The starting design was a 65-residue helical minibinder modelled against a DUF6972 domain-containing protein from Cyanophyceae.

Target sequence: MSLENLARNDQRYIDRHLRGTQQMQRELSRTGSADVFVDEAMLRWVEQKLLQNVIFTGRVRGADQYGYLFNDVIGYRIDLKGSEIPLCYGELKIKDGRYHAIPRTKASY

Starting design: MPYAALRILMDFLGMSYEDARDILYEAEDIDEDELVKLLKENAKIPRSDEEIKEAAKKIIELIKQ

Predicted structure:
């Protein structure tokens, strides 16, 4: 897969992973959990790190996935009670020439 | 409980959090029949077709609140 012609995905796929957005709050209320980056700067840094250091982890329903276990906390999983657990795994999903990053505890799939 | 959709996928169907989360991301953009197909393909605990259909219906109800 070529990485040269990729664009960021639609803003809703990014906003759900940023604390305090309507998309993040909708995800939390509807599913019971939200996975967010520590801030927007971390989200952008993780995007660029993954685009530069592509470690393919799988293809799921048409999306190529790349991932990396970072040495520090990049995000948090928040539940409805406000409890948070740290996330250190960054995943880049690429579908239809568009990418977005997700913070996780481990690879999906 | 408003967060039961994750519990259905994880507890009833045996999925990891990461797999369940991906299915819920997709469920916002697909219909019930497509969700039934995803659940059948990804369930880790054996369930009947009727149980899968009922689970999909409940997930849709929960995420559309």
């Amino acid at each position: 897969m070529s990485l040269e012609n990729l664009a960021r995905n639609d803003q809703r796929y990014i906003d759900r992973h940023l604390r305090g957005t309507q998309q993040m709050q909708r995800e939390l209320s509807r599913t019971g959990s939200a996975d967010v980056f520590v801030d927007e700067a971390m989200l952008r840094w993780v995007e660029q790190k993954l685009l530069q250091n592509v470690i393919f982890t799988g293809r799921v329903r048409g999306a190529d996935q790349y991932g990396y276990l970072f040495n520090d906390v990049i995000g948090y999983r928040i539940d409805l009670k406000g409890s948070e657990i740290p996330l250190c795994y960054g995943e880049l999903k690429i579908k239809d020439g568009r990418y977005h990053a997700i913070p996780r505890t481990k690879a999906s799939y | 409980m408003p967060y039961a959709a994750l519990r259905i996928l994880m507890d009833f169907l045996g999925m990891s959090y990461e797999d369940a989360r991906d299915i819920l991301y997709e469920a916002e953009d697909i219909d019930e029949d497509e969700l039934v197909k995803l659940l059948k393909e990804n369930a880790k605990i054996p369930r009947s077709d009727e149980e899968i259909k009922e689970a999909a219906k409940k997930i849709i109800e929960l995420i559309k609140q």

Its second helix lay across an arginine-rich surface. Binder Tyr17, Glu18 and Asp22 met target strands bearing Arg77, Lys93 and Arg104, while binder Arg21, Tyr25, Glu28 and Asp29 faced the target's helices. Binder Tyr3 and Leu6 rested on target Thr31. All structures and changes in binding were computed, and none was measured experimentally.

Round 1 introduced Y3M+L13F+Y25F, and predicted binding was essentially unchanged. Binder Met3 kept target Thr31 but lost Gly32 and Leu80, and position 13 made no lasting contact before or after. Binder Phe25 traded target Glu27 for Arg12, Tyr13 and Gln23 while staying against Arg16. Gains and losses may have cancelled, and the starting design remained the current lead.

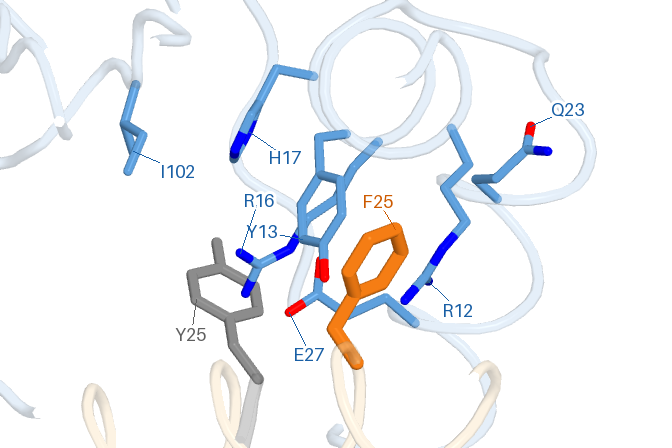
Y25F near target Arg12, Tyr13, Arg16 and Gln23, with the old side chain gray, the new one orange and target residues blue. In every panel, a dashed line is a polar contact in that particular model; only those that persist from model to model count as bonds in the text.

With L6Y+E18D in round 2, predicted affinity fell. The binder could not be placed reliably, so its new contacts were unknown. The edits enlarged the side chain resting on target Thr31 and shortened the acid that had reached target Arg77 and Thr105.

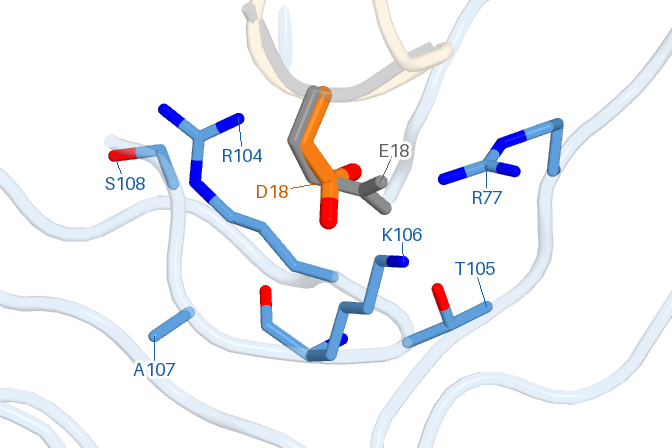
E18D overlaid on the earlier pose, near target Arg77, Arg104 and Thr105.

Round 3, Y3M+E18D, was also expected to give a weaker binder, and its pose was uncertain. Binder Tyr3 had covered target Thr31, Gly32 and Leu80. Replacing that ring while shortening binder Glu18 may have loosened separate footholds at once.

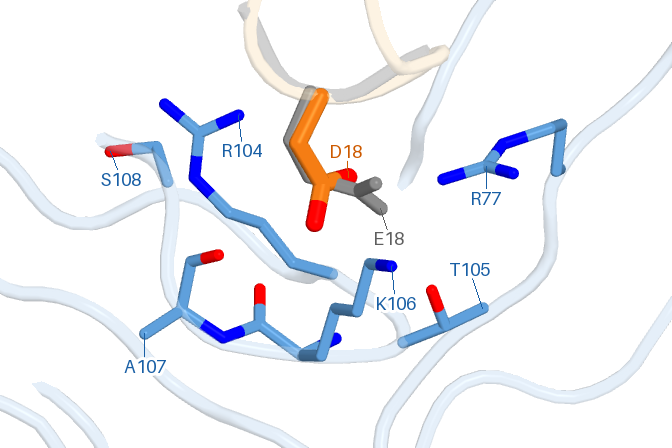
E18D overlaid on the earlier pose, beside target Arg77 and Lys106.

Y3N+L6V+E18K weakened the modelled interaction in round 4, leaving no dependable pose. Smaller residues replaced those against target Thr31, and a positive charge replaced the acid paired with target Arg77. Repulsion was plausible but was not tested separately.

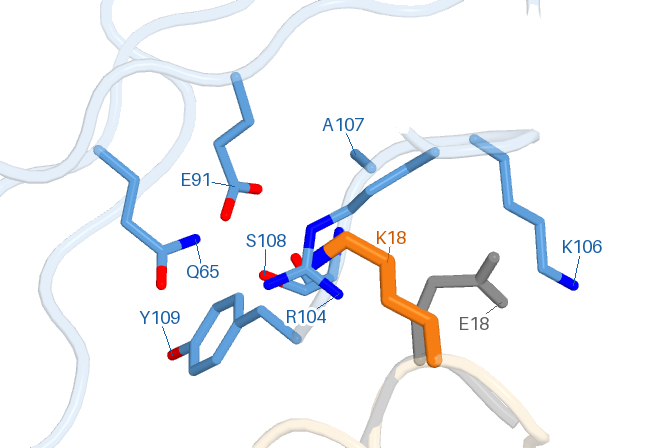
E18K overlaid on the earlier pose, near target Glu91, Arg104 and Lys106.

In round 5, R21K+Y25F left predicted affinity about level and was not retained. Binder Lys21 preserved arginine's salt bridge to target Glu27 and its hydrogen bonds to Thr31 and the Ser33 backbone. Binder Phe25 again lay against target Arg12, Tyr13, Arg16 and Gln23, suggesting that the tyrosine hydroxyl was dispensable.

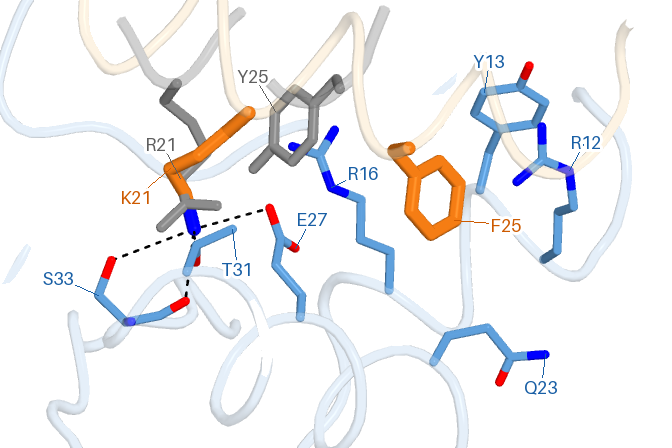
R21K+Y25F with target Arg12, Tyr13, Arg16, Glu27, Thr31 and Ser33.

The round 6 variant, D19V+D22G, was predicted to bind worse and could not be positioned with confidence. Binder Asp19 had only grazed the target, whereas Asp22 had formed salt bridges with target Lys93 and Arg104. Glycine cannot make these and tends to destabilize helices, making it the likelier cause.

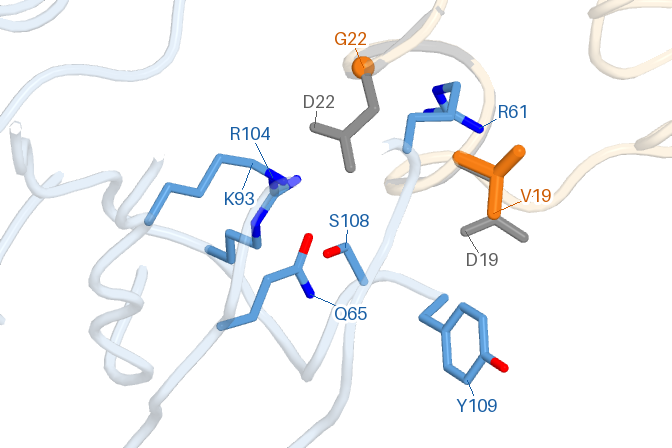
D19V+D22G overlaid on the earlier pose, near target Lys93, Arg104 and Ser108.

Predicted binding was reduced by Y25I+D29H in round 7, with no trustworthy pose. The binder gave up both the ring against target Arg16 and Glu27 and the acid paired with target Arg12. Either loss could have mattered.

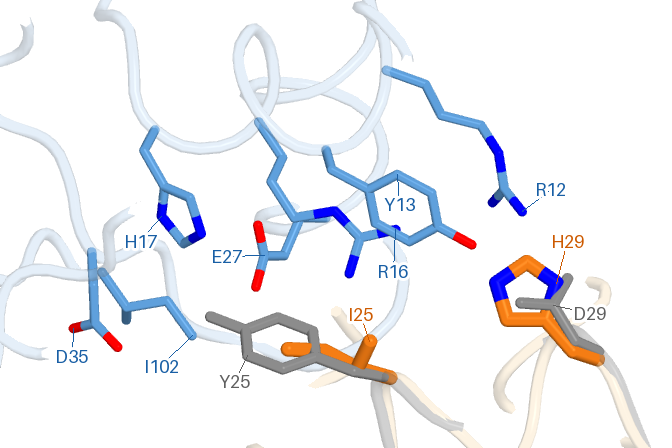
Y25I+D29H overlaid on the earlier pose, near target Arg12, Arg16 and Glu27.

Round 8 combined E18D+R21K+P46E, and predicted affinity rose. Binder Asp18 gave up the hydrogen bond to target Thr105 but paired with Arg104 as well as Arg77. Binder Lys21 held target Glu27, Thr31 and Ser33, while loop position 46 stayed clear of the interface. E18D and R21K had each appeared earlier without benefit, so the gain could not be assigned to one edit. This variant became the current lead.

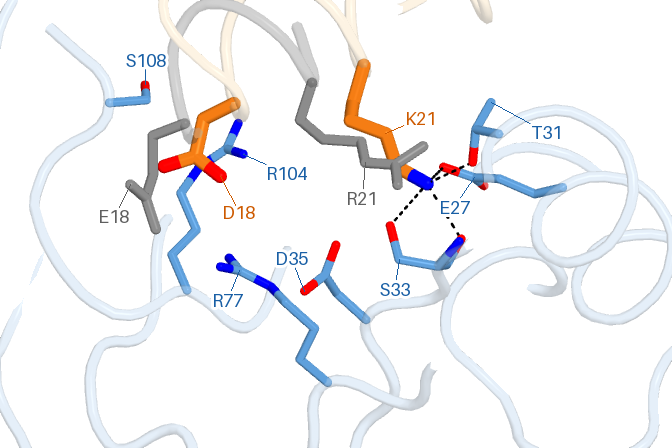
E18D+R21K with target Glu27, Thr31, Ser33, Arg77 and Arg104.

After K21N+L24T in round 9, the modelled interaction was much weaker and the pose unreliable. Binder Leu24 had only brushed target Thr31. The larger loss was probably binder Lys21, since short, neutral asparagine cannot reproduce its salt bridge to target Glu27.

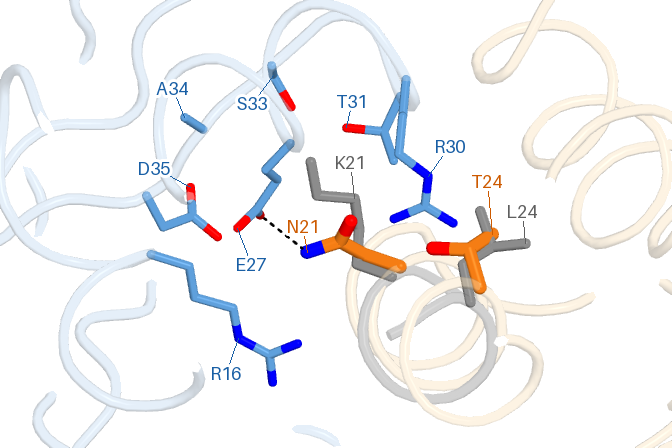
K21N+L24T near target Glu27, Thr31 and Ser33.

I23R+E26D, in round 10, sharply lowered predicted affinity and yielded no credible placement. Binder Ile23 and Glu26 had both touched target Arg61, the latter through a salt bridge. Adding a like charge there while shortening the acid may have spoiled that patch.

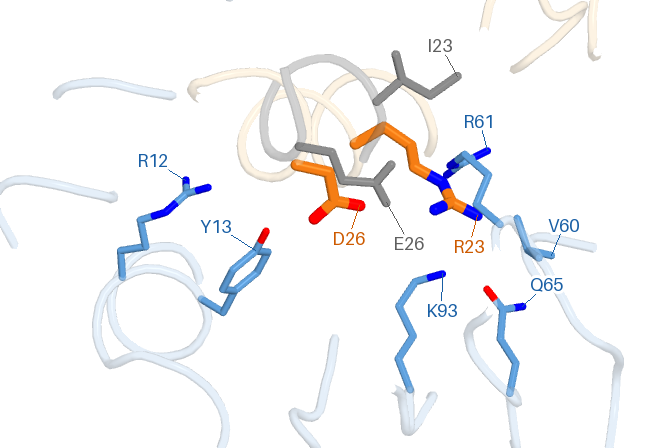
I23R+E26D overlaid on the earlier pose, near target Tyr13, Arg61 and Lys93.

Round 11 tested Y17D alone, and predicted binding was reduced. Binder Tyr17 had lain against target Ser33, Asp35 and Arg77, hydrogen bonding to each. Aspartate offered only a salt bridge to Arg77, and neighbouring binder Asp18 now sat near the like charge of target Asp35. The short acid apparently did not compensate for the ring.

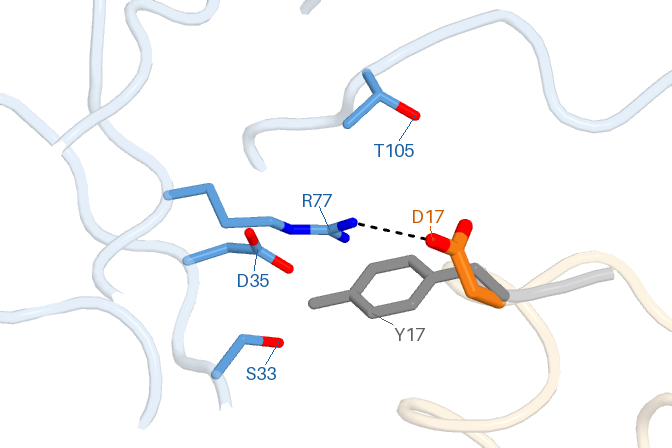
Y17D with target Ser33, Asp35 and Arg77.

Y17W+D22G was expected to make a far weaker binder in round 12, and no clear pose emerged. Tryptophan brought bulk without tyrosine's hydroxyl. Glycine removed binder Asp22, which in the current lead paired with target Arg16, Lys93 and Arg104. Both edits were plausible causes.

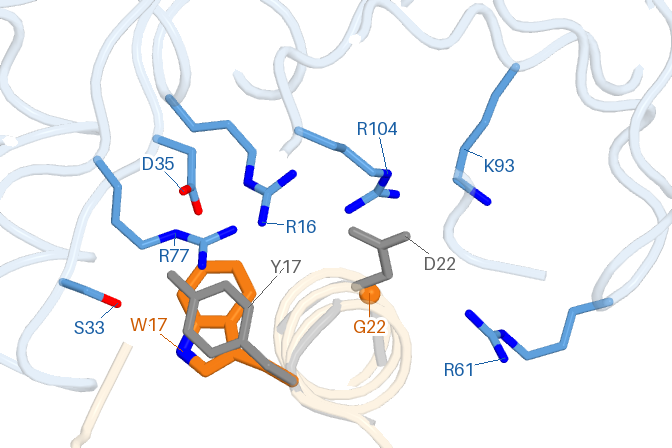
Y17W+D22G overlaid on the earlier pose, near target Asp35, Arg77, Lys93 and Arg104.

In round 13, L6Y+I23D+E26D greatly reduced predicted binding, leaving the placement in doubt. Binder Leu6 had scarcely touched target Thr31, while the other edits put short acids in place of the residues against target Arg61. As in round 10, binder Ile23 and Glu26 changed together, so their roles remained entangled.

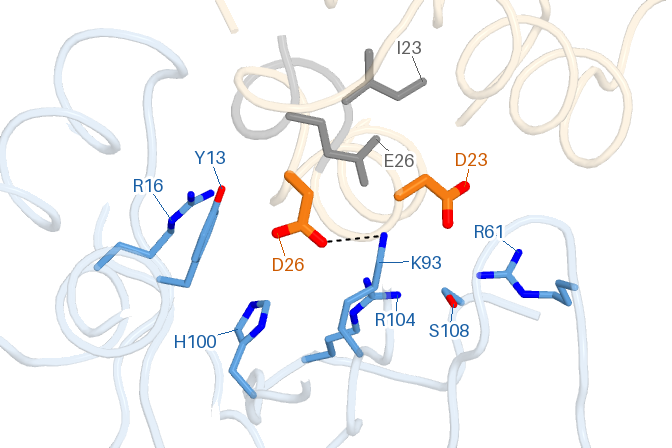
I23D+E26D near target Tyr13, Arg61 and Lys93.

Predicted affinity fell steeply with K21D+E26Q+E28Q in round 14, and the pose was unresolved. Binder position 21 now carried the same charge as its former partner, target Glu27. The glutamines neutralized the acids that had paired with target Arg61 and with Arg12, Arg26 and Arg30, probably compounding the mismatch.

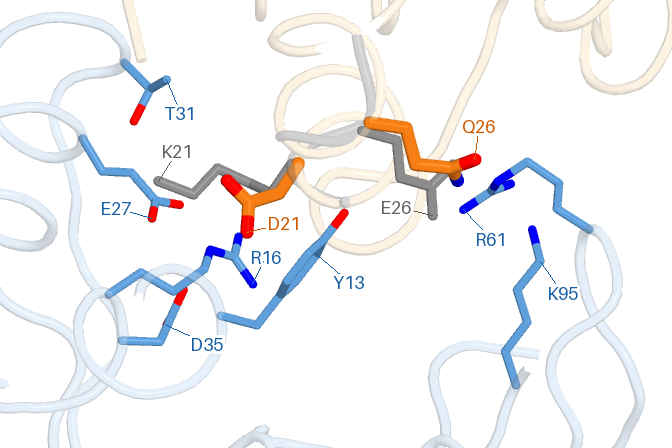
K21D+E26Q overlaid on the earlier pose, near target Glu27, Thr31 and Arg61.

Round 15 brought K21V+E28P+D29N, which was predicted to bind much worse and could not be reliably placed. Every edit removed a charge used in a salt bridge, to target Glu27 or to the arginines of the target's helices. Proline may also have distorted the binder's second helix.

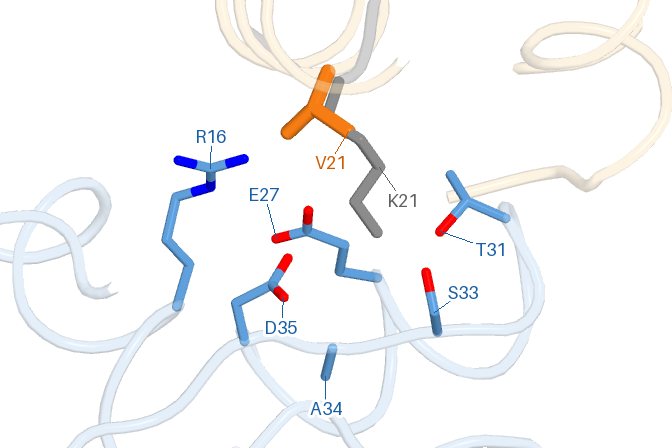
K21V overlaid on the earlier pose, beside target Glu27, Thr31 and Ser33.

With Y17H alone in round 16, the modelled interaction became far weaker, and no firm pose was found. Histidine is shorter than tyrosine and usually neutral. It presumably could neither span target Ser33, Asp35 and Arg77 nor form a salt bridge with the arginine.

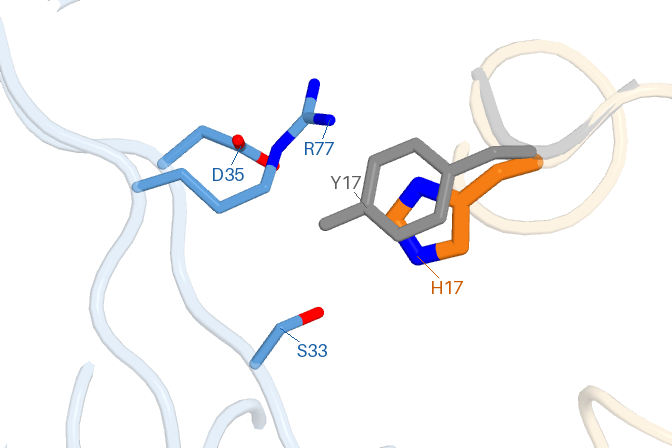
Y17H overlaid on the earlier pose, with target Ser33, Asp35 and Arg77.

Y17Q+K21E, in round 17, was expected to give a much weaker binder, again of uncertain placement. Glutamine offered target Arg77 neither a ring nor a charge. Binder Glu21 would probably have repelled target Glu27, which prevented any separate judgement of the glutamine.

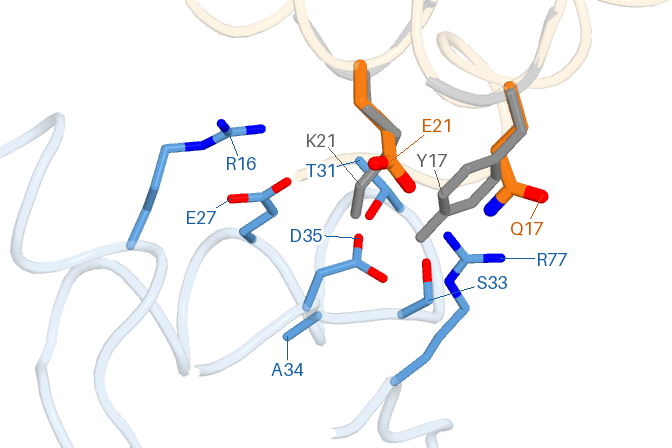
Y17Q+K21E overlaid on the earlier pose, near target Glu27, Ser33 and Arg77.

Round 18 tested Y17E alone, and predicted affinity rose markedly. Binder Glu17 exchanged tyrosine's packing and hydrogen bonds for a salt bridge to target Arg77, while binder Tyr3 gained contact with target Arg30 and Leu6 settled onto Thr31. Aspartate had made the same bridge in round 11, so the contacts did not fully explain the difference. Glutamate's longer reach or greater helix preference may have helped. This variant became the current lead.

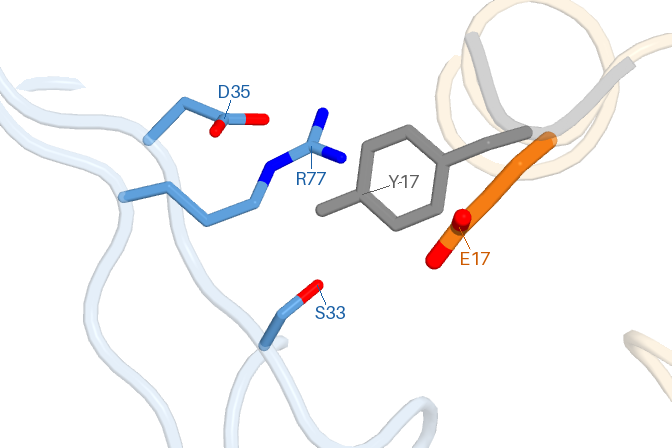
Y17E with target Ser33, Asp35 and Arg77.

In round 19, L6Y+Y25F improved predicted binding and was kept. Binder Tyr6 lay on target Thr31, as leucine had. Binder Phe25 lost a hydrogen bond to the backbone of target Arg12 but stayed against Arg12, Tyr13, Arg16 and Gln23, and binder Glu26 gained a hydrogen bond to target Tyr13. Both edits had occurred in earlier variants without a gain, so their value probably depended on context.

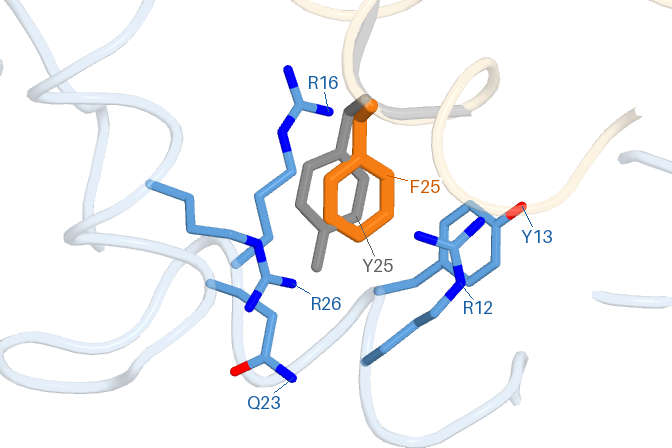
Y25F among target Arg12, Tyr13, Arg16 and Gln23.

The best design overall carried L6Y+Y17E+E18D+R21K+Y25F+P46E. It had a confidently modelled interface and was predicted to bind far better than the starting design.

Final design: MPYAAYRILMDFLGMSEDDAKDILFEAEDIDEDELVKLLKENAKIERSDEEIKEAAKKIIELIKQ

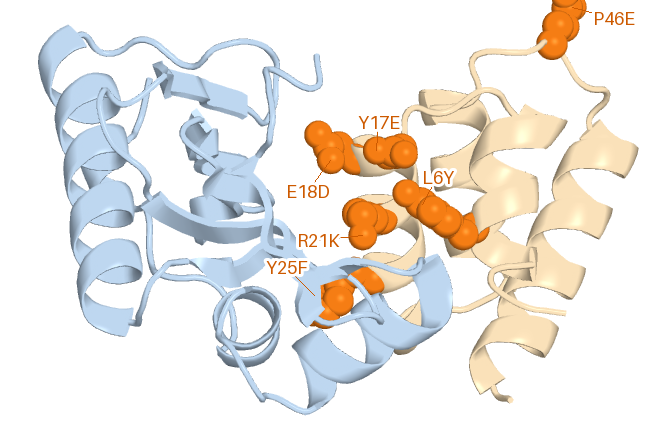
The whole final complex, with the target pale blue, the binder pale orange and side chains that differ from the start as orange spheres.

For this target, the predictions favored an acidic helix with one well-placed positive charge. Binder Glu17 and Asp18 paired with target Arg77, binder Asp22 with target Arg16, Lys93 and Arg104, and binder Glu28 and Asp29 with the cluster of target Arg12, Arg26 and Arg30. Position 17 gave the clearest evidence, with glutamate preferred to tyrosine, and tyrosine to aspartate or histidine. Position 21 suited a long basic side chain, lysine or arginine, reaching target Glu27, Thr31 and Ser33. Aromatic rings completed the interface, at binder position 25 against target Arg12, Tyr13, Arg16 and Gln23, and at positions 3 and 6 over target Thr31.

The predictions disfavored neutral or acidic residues at binder position 21, glycine at 22, lysine at 18, isoleucine at 25, a charged residue at 23 together with aspartate at 26, and loss of the acids at 28 and 29. These cautions all came from combined edits, so they applied less certainly to each residue alone.